# Side-chain swaps in a minibinder for a YqgF/RNase H-like protein

Our target is a YqgF/RNase H-like domain-containing protein from Phascolarctobacterium.

Target sequence: MLNNVFLLGIDPGSFKTGVAQVTPQGEVLNAEWVETKELAEALNLLCSSKGLPQAVIIGNGTNTQPVHKVLAQIFTAVPVIEIDEKHSTEQARTLYWQLNKPHGWRALLPEGLRVPPEPLDGYAAAVLVKRYLEQNKSRD

Starting binder sequence: SPAREERIVVAITRRLVNNERMTLREIVRVVRWAKKNAGTPRAREIRRQLREVVREQARRRAAQ

Modelled complex:
């Protein structure tokens, strides 16, 4: 799509930061992680390629100050909104398997016994955006 | 393979320089590669090109 409107999710961490692009309808376009030290470069490049998000949704965990600094430098005119990240890790696991359907015998296992093959930081970031959208869905 | 990944990263960088649309996944791939290979001539050139992409976009915004 040429002029995509998207929201940006940020799951801050001291080493890894999750980054997700999510549509206003709740579709997860990308869920990735980046080393926190490289976050500014990644976000500047994303915005050069895709334009600015409608809003940035960030989790309210500990040690978020370096990430908030990066966001403030890049997103001067874009709202940066904190969302409660409680249980986001569990919900990231659920979202991962919803988007990446298990196959074979793995499909027969309960979700708690299926180990995702990749870090879920990006999916945690996507969960935060989906929470924001759910909280605001009645405003249309 | 390392050689294949370098070619992919070079191709992604060229597309960024040409203002082509990139996914977050492609961008993260380049950024991770450049960090992993820091100090090599290729990584230094790629980082220079990425900085110029960002700088050029900032100039365009300021001119509007």
């Amino acid at each position: 799509m040429l002029n995509n409107v998207f929201l940006l999710g940020i799951d801050p961490g001291s080493f890894k930061t999750g980054v997700a692009q999510v549509t206003p309808q709740g579709e997860v376009l990308n869920a990735e992680w980046v080393e926190t030290k490289e976050l500014a470069e990644a976000l500047n490049l994303l915005c050069s390629s895709k334009g600015l998000p409608q809003a940035v949704i960030i989790g309210n965990g500990t040690n978020t100050q370096p990430v908030h600094k990066v966001l403030a430098q890049i997103f001067t005119a874009v709202p940066v909104i904190e969302i409660d990240e409680k249980h986001s890790t569990e919900q990231a696991r659920t979202l991962y398997w919803q988007l990446n359907k298990p196959h074979g015998w793995r499909a027969l296992l309960p979700e708690g016994l299926r180990v995702p093959p990749e870090p879920l930081d990006g999916y945690a970031a996507a969960v935060l955006v989906k929470r924001y959208l759910e909280q605001n869905k009645s405003r249309d | 393979s390392p050689a294949r990944e370098e070619r992919i990263v070079v191709a992604i960088t060229r597309r960024l320089v040409n203002n082509e649309r990139m996914t977050l996944r492609e961008i993260v791939r380049v950024v991770r590669w450049a960090k992993k290979n820091a100090g090599t001539p290729r990584a230094r050139e790629i980082r220079r090109q990425l900085r110029e992409v960002v700088r050029e976009q900032a100039r365009r915004r300021a001119a509007q």

Every structure and every effect on binding here is a computed prediction, with nothing measured.

## 1. M22E

We begin in a loop of the starting binder, our first reference, with M22E. This candidate ranks far lower. The backbone still hydrogen-bonds to target S49, but methionine's packing against that serine is gone. Perhaps a charged carboxylate is costly in a spot that suits a nonpolar side chain.

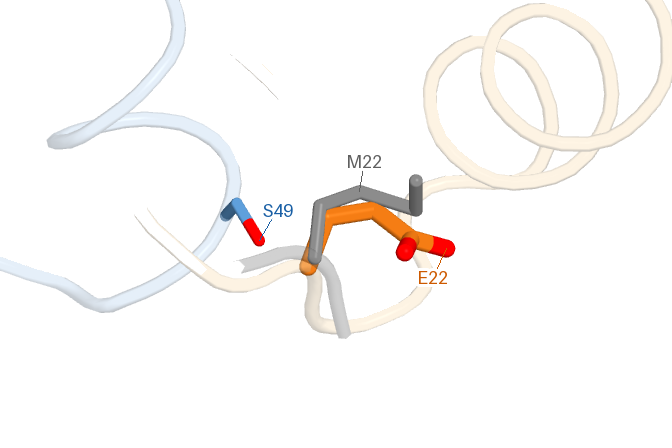
M22E beside target S49, with the old side chain in gray, the new one in orange and the target in blue. Each close-up shows one of several predicted models, with close polar atoms joined by dashes; the text follows the consensus of the predictions, so the two can differ.

## 2. V28I

In the binder's second helix, V28I leaves the ranking about where it was. Valine rests against target E32; the longer isoleucine also reaches target V34, and binder K35 now packs against target E38. Extra contact brings no clear advantage, so we keep valine.

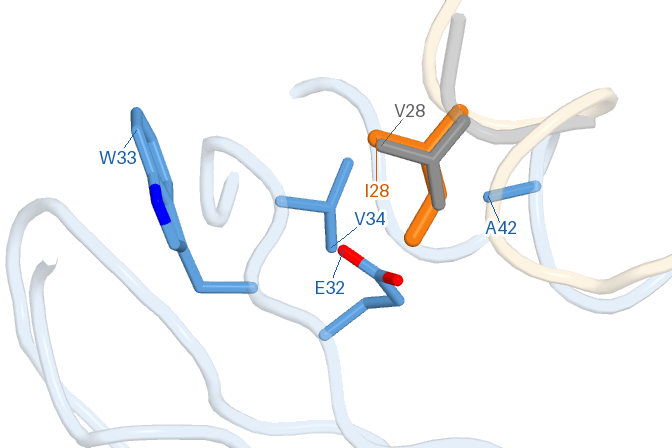
V28I with target E32, W33, V34 and A42.

## 3. M22L

Back in the loop, M22L ranks about level with the reference, which stays. Like glutamate, leucine keeps the backbone bond to target S49 and loses the packing. That suggests glutamate's trouble lies in its charge more than in the missing contact.

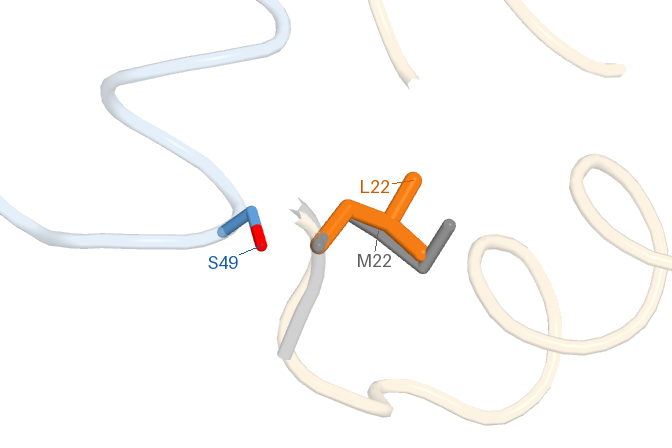
M22L beside target S49.

## 4. R21W

Next door, R21W makes the candidate less likely to bind, by the model. Arginine lies against target M1, near the positive charge of target K50. Tryptophan removes that repulsion and leans on K50, but binder K35 now sits near another positive residue, target K37. That new pairing, or losing M1, may outweigh the relief.

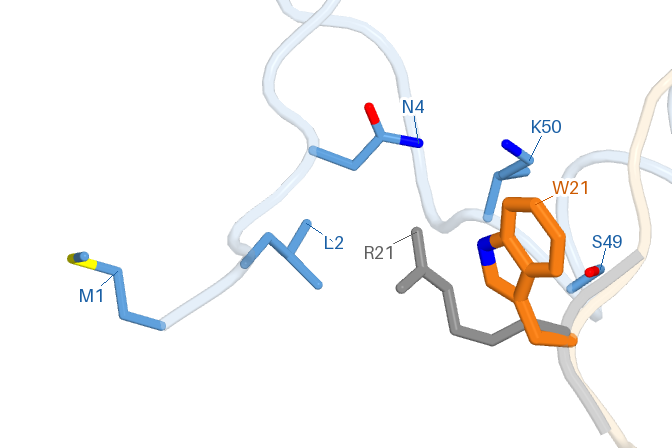
R21W among target M1, L2, N4, S49 and K50.

## 5. R61Y

Near the end of the binder's third helix, R61Y ranks lower. Both arginine and tyrosine lie against target L52, so the contacts leave this drop unexplained. Arginine stays.

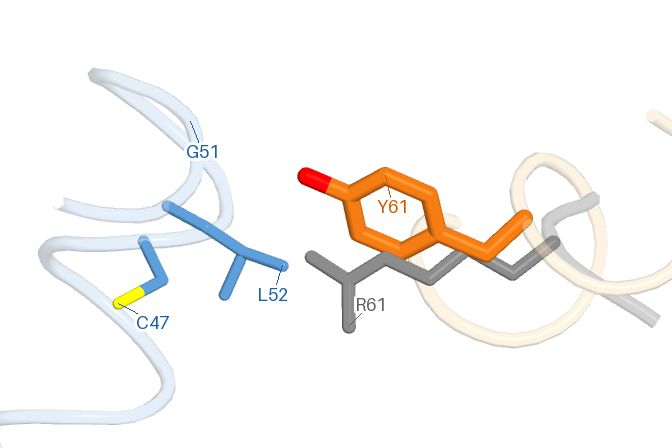
R61Y with target C47, G51 and L52.

## 6. V31N

With V31N, in the second helix, the model finds binding less likely. Valine nestles against target E38, E41 and A42. Asparagine instead hydrogen-bonds to E41 and touches target L45, and the binder sits differently. A small nonpolar group probably seats this helix better than a polar amide does.

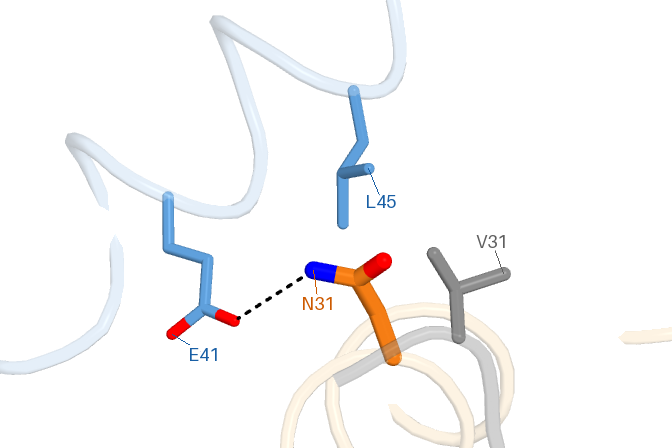
V31N with target E41 and L45, the old binder superimposed on the new pose.

## 7. K35G

One turn along, K35G ranks higher and becomes the reference. Lysine forms salt bridges with target E35 and E38, whereas glycine only grazes E38. Notice that we give up two attractive charge pairs and still gain. The contacts don't explain it, though exposed salt bridges often contribute little, because water competes for the charges.

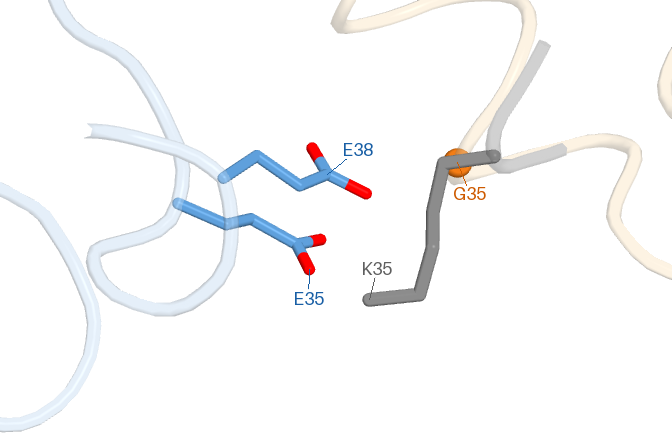
K35G with target E35 and E38.

## 8. V53W

Adding V53W in the third helix gives a candidate more likely to bind, by the model. Valine reaches only target L45, while tryptophan spreads across L45, S48 and S49 on the target's helix. That broader cover plausibly accounts for the gain.

Other contacts adjust too. Binder M22 moves its backbone hydrogen bond from target S49 to K50, binder I27 leaves target A42, and binder R32 loses a salt bridge to target E32. Our reference is now K35G+V53W.

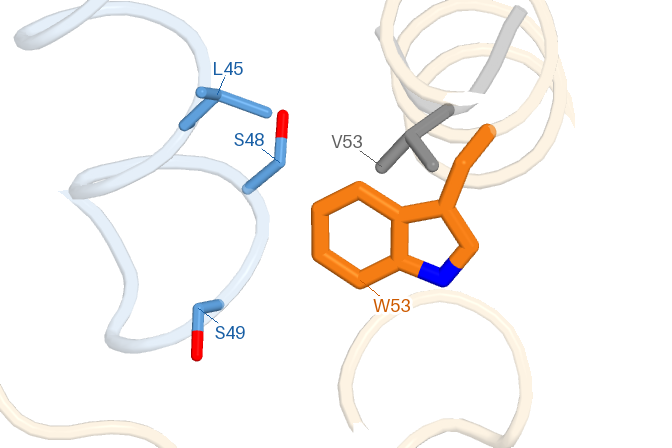
V53W with target L45, S48 and S49.

## 9. R25Y

R25Y, in the second helix, makes little difference to the ranking. Arginine both packs against target E32 and pairs with its charge; tyrosine keeps just the packing. The salt bridge seems dispensable, but with no gain we retain arginine.

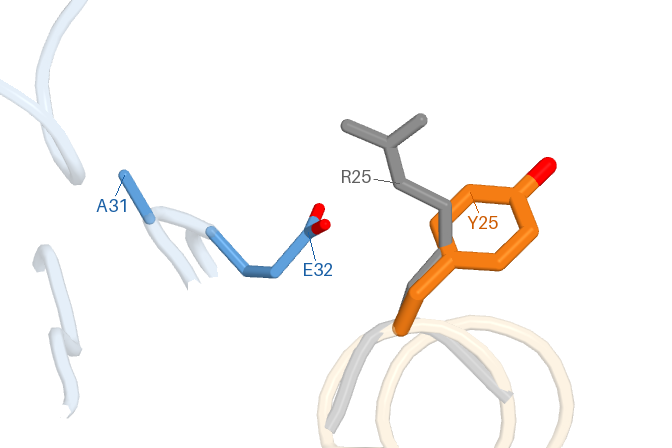
R25Y with target A31 and E32.

## 10. L16V

Now to the first helix, where L16V roughly ties with the reference. Leucine skims target L45 and S49, and the shorter valine makes no lasting contact. Meanwhile, binder M22's backbone bond returns from target K50 to S49, and binder I27 regains target A42. We keep leucine, though its light touch appears to matter little.

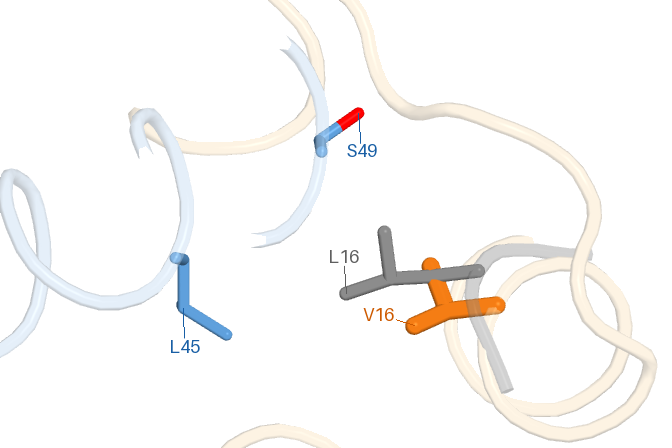
L16V with target L45 and S49.

## 11. L24H

Early in the second helix, L24H ranks far lower. Leucine fits among target V19, N30 and E32 on the strands and L46 on the helix. With histidine, the model cannot place the binder with confidence. The likely reading is that leucine is a hydrophobic anchor, which a flat, polar ring replaces poorly.

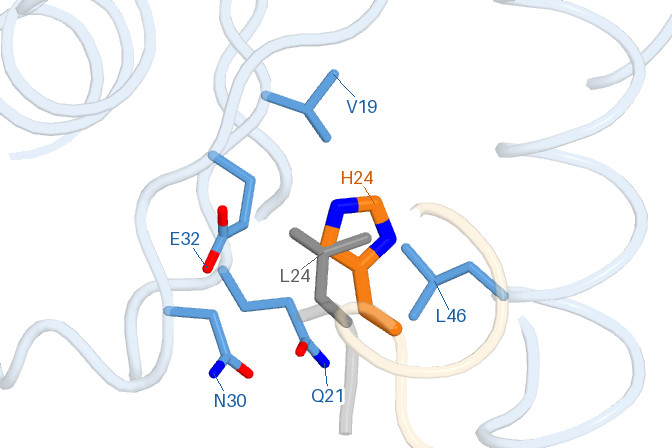
L24H overlaid on the earlier design's pose, with target V19, Q21, N30, E32 and L46.

## 12. L16Y

By the model, the L16Y candidate is far less likely to bind. Leucine's faint contacts with target L45 and S49 vanish, and tyrosine finds no stable partner on the target. Binder M22 also loses its bond to target K50, and binder W53 comes off L45. Since valine is tolerated here, the bulky ring may be disturbing its neighbours.

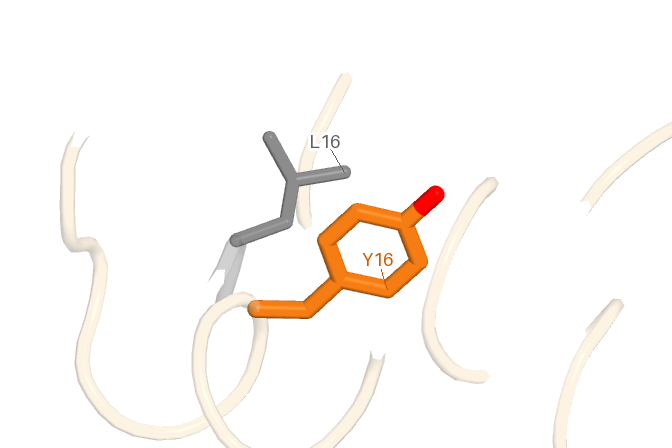
L16Y, with the old binder superimposed on the new pose and no target residue near enough to draw.

## 13. W53T

Returning to the third helix, we find that W53T ranks lower. Threonine holds none of tryptophan's contacts with target L45, S48 and S49. Binder M22's bond shifts from target K50 back to S49, and binder I27 meets target A42 again. This supports the idea that the large ring's reach matters, and tryptophan stays.

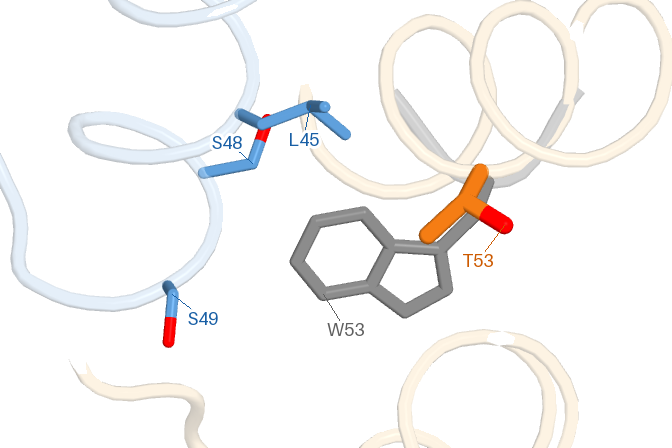
W53T with target L45, S48 and S49.

## 14. M22V

In the loop, M22V ranks higher. Methionine and valine make the same backbone hydrogen bond to target K50, so the contacts offer no explanation. Possibly the compact, branched valine steadies the loop while keeping the position nonpolar. We carry M22V+K35G+V53W forward as the reference.

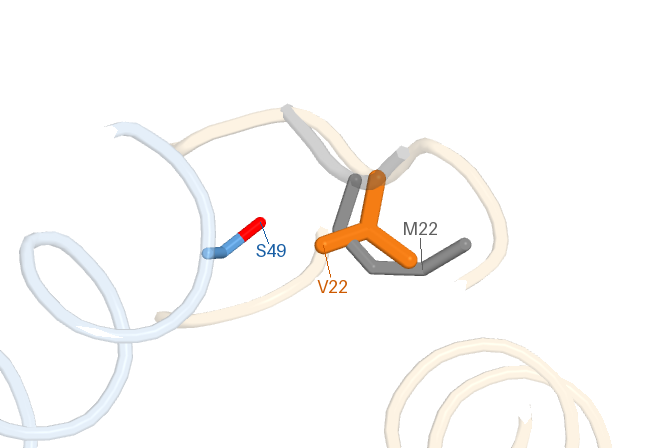
M22V beside target S49.

## 15. L16I

On this reference, the first-helix swap L16I is about as likely to bind, by the model. Isoleucine gives up leucine's glancing contact with target L45 and S49. As with valine, a modest aliphatic side chain seems sufficient, and we leave leucine in place.

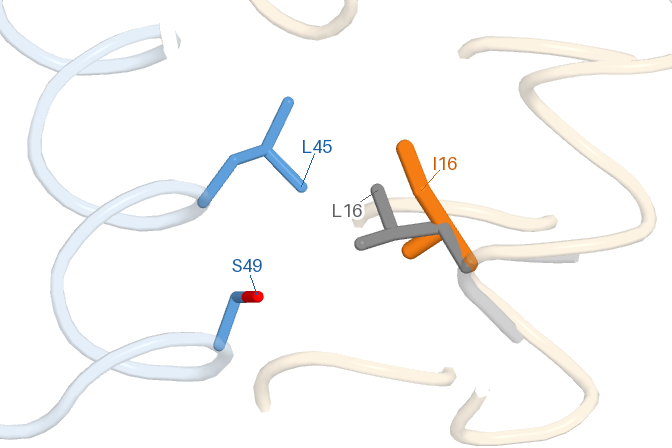
L16I with target L45 and S49.

## 16. R25Y

We meet R25Y again, now alongside binder V22, and the ranking is essentially unchanged. Tyrosine once more lies against target E32 without arginine's salt bridge. The swap is neutral in both backgrounds and is not kept.

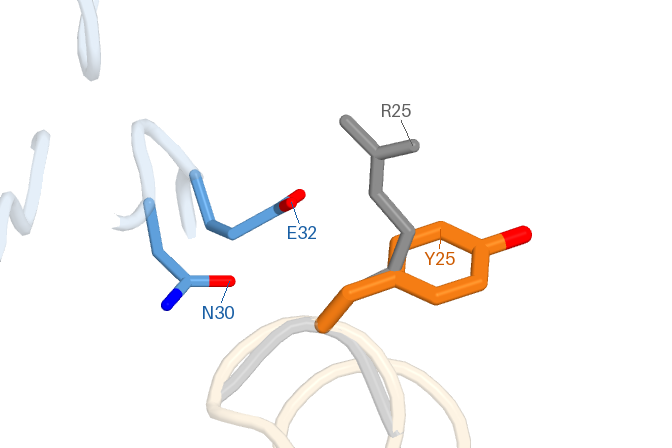
R25Y with target N30 and E32.

## 17. Q57K

In the third helix, Q57K ranks alongside the reference. Glutamine and lysine both have long, flexible side chains, and both rest on target S48. The added charge gains no salt bridge to the target, and glutamine remains.

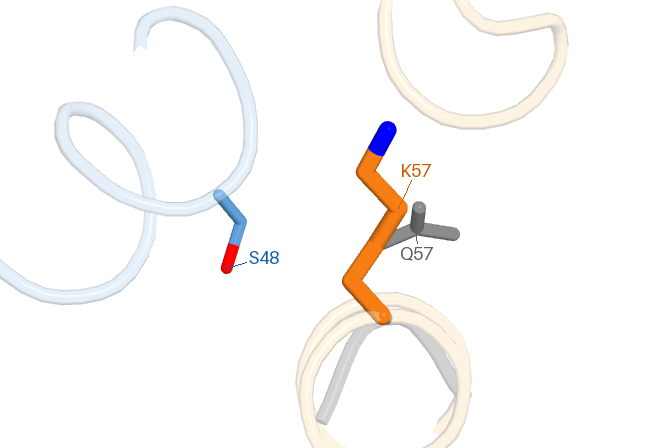
Q57K beside target S48.

## 18. T23S

The loop swap T23S has no clear effect on the ranking. Threonine and serine each just brush target N30, so threonine's extra methyl group appears to do little at the interface. The reference stands.

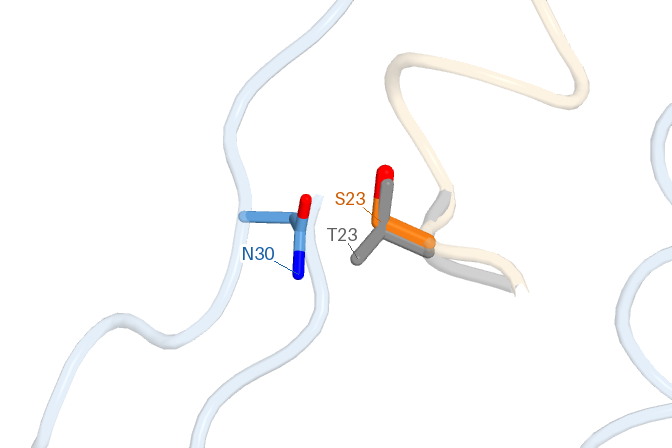
T23S beside target N30.

## What this target wants from a binder

The best design in the series is M22V+K35G+V53W. It ranks far higher than the start, and its interface is predicted with confidence.

Its sequence is: SPAREERIVVAITRRLVNNERVTLREIVRVVRWAGKNAGTPRAREIRRQLREWVREQARRRAAQ

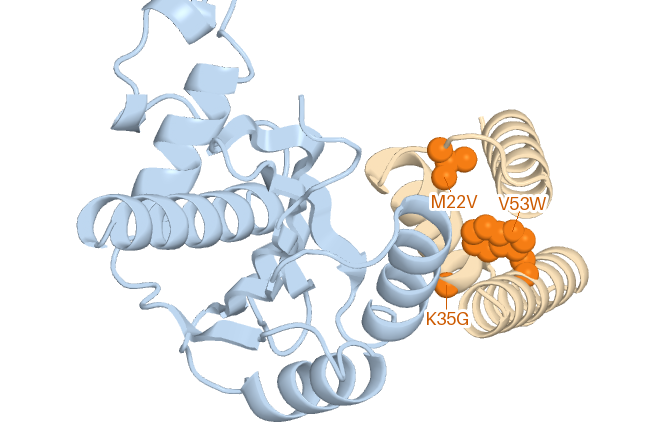
The whole final complex, with the target in pale blue, the binder in pale orange and the M22V+K35G+V53W swaps as orange spheres.

So what do the predictions favor? First, a nonpolar face on the binder. L24 sits between the target's strands and helix, I27 and L50 meet target L45, V28 lies on target E32 and V34, and V31 fits against target A42. At binder position 53, a broad tryptophan outranks both small side chains tried.

Around that face, the predictions favor valine at binder position 22, with its backbone bonded to target K50, and glycine over lysine at 35. Binder R32 hydrogen-bonds to the backbone of target W33, and binder R47 pairs with target E38 and E41, although no swap tests either arginine. Binder positions 23, 25, 28 and 57 tolerate the alternatives we have seen.

Finally, the predictions favor keeping the binder's arginines at 21 and 61 over the aromatics tried, and an aliphatic residue over tyrosine at 16. They also favor keeping polar or charged groups off its nonpolar sites, which means avoiding glutamate at 22, histidine at 24 and asparagine at 31.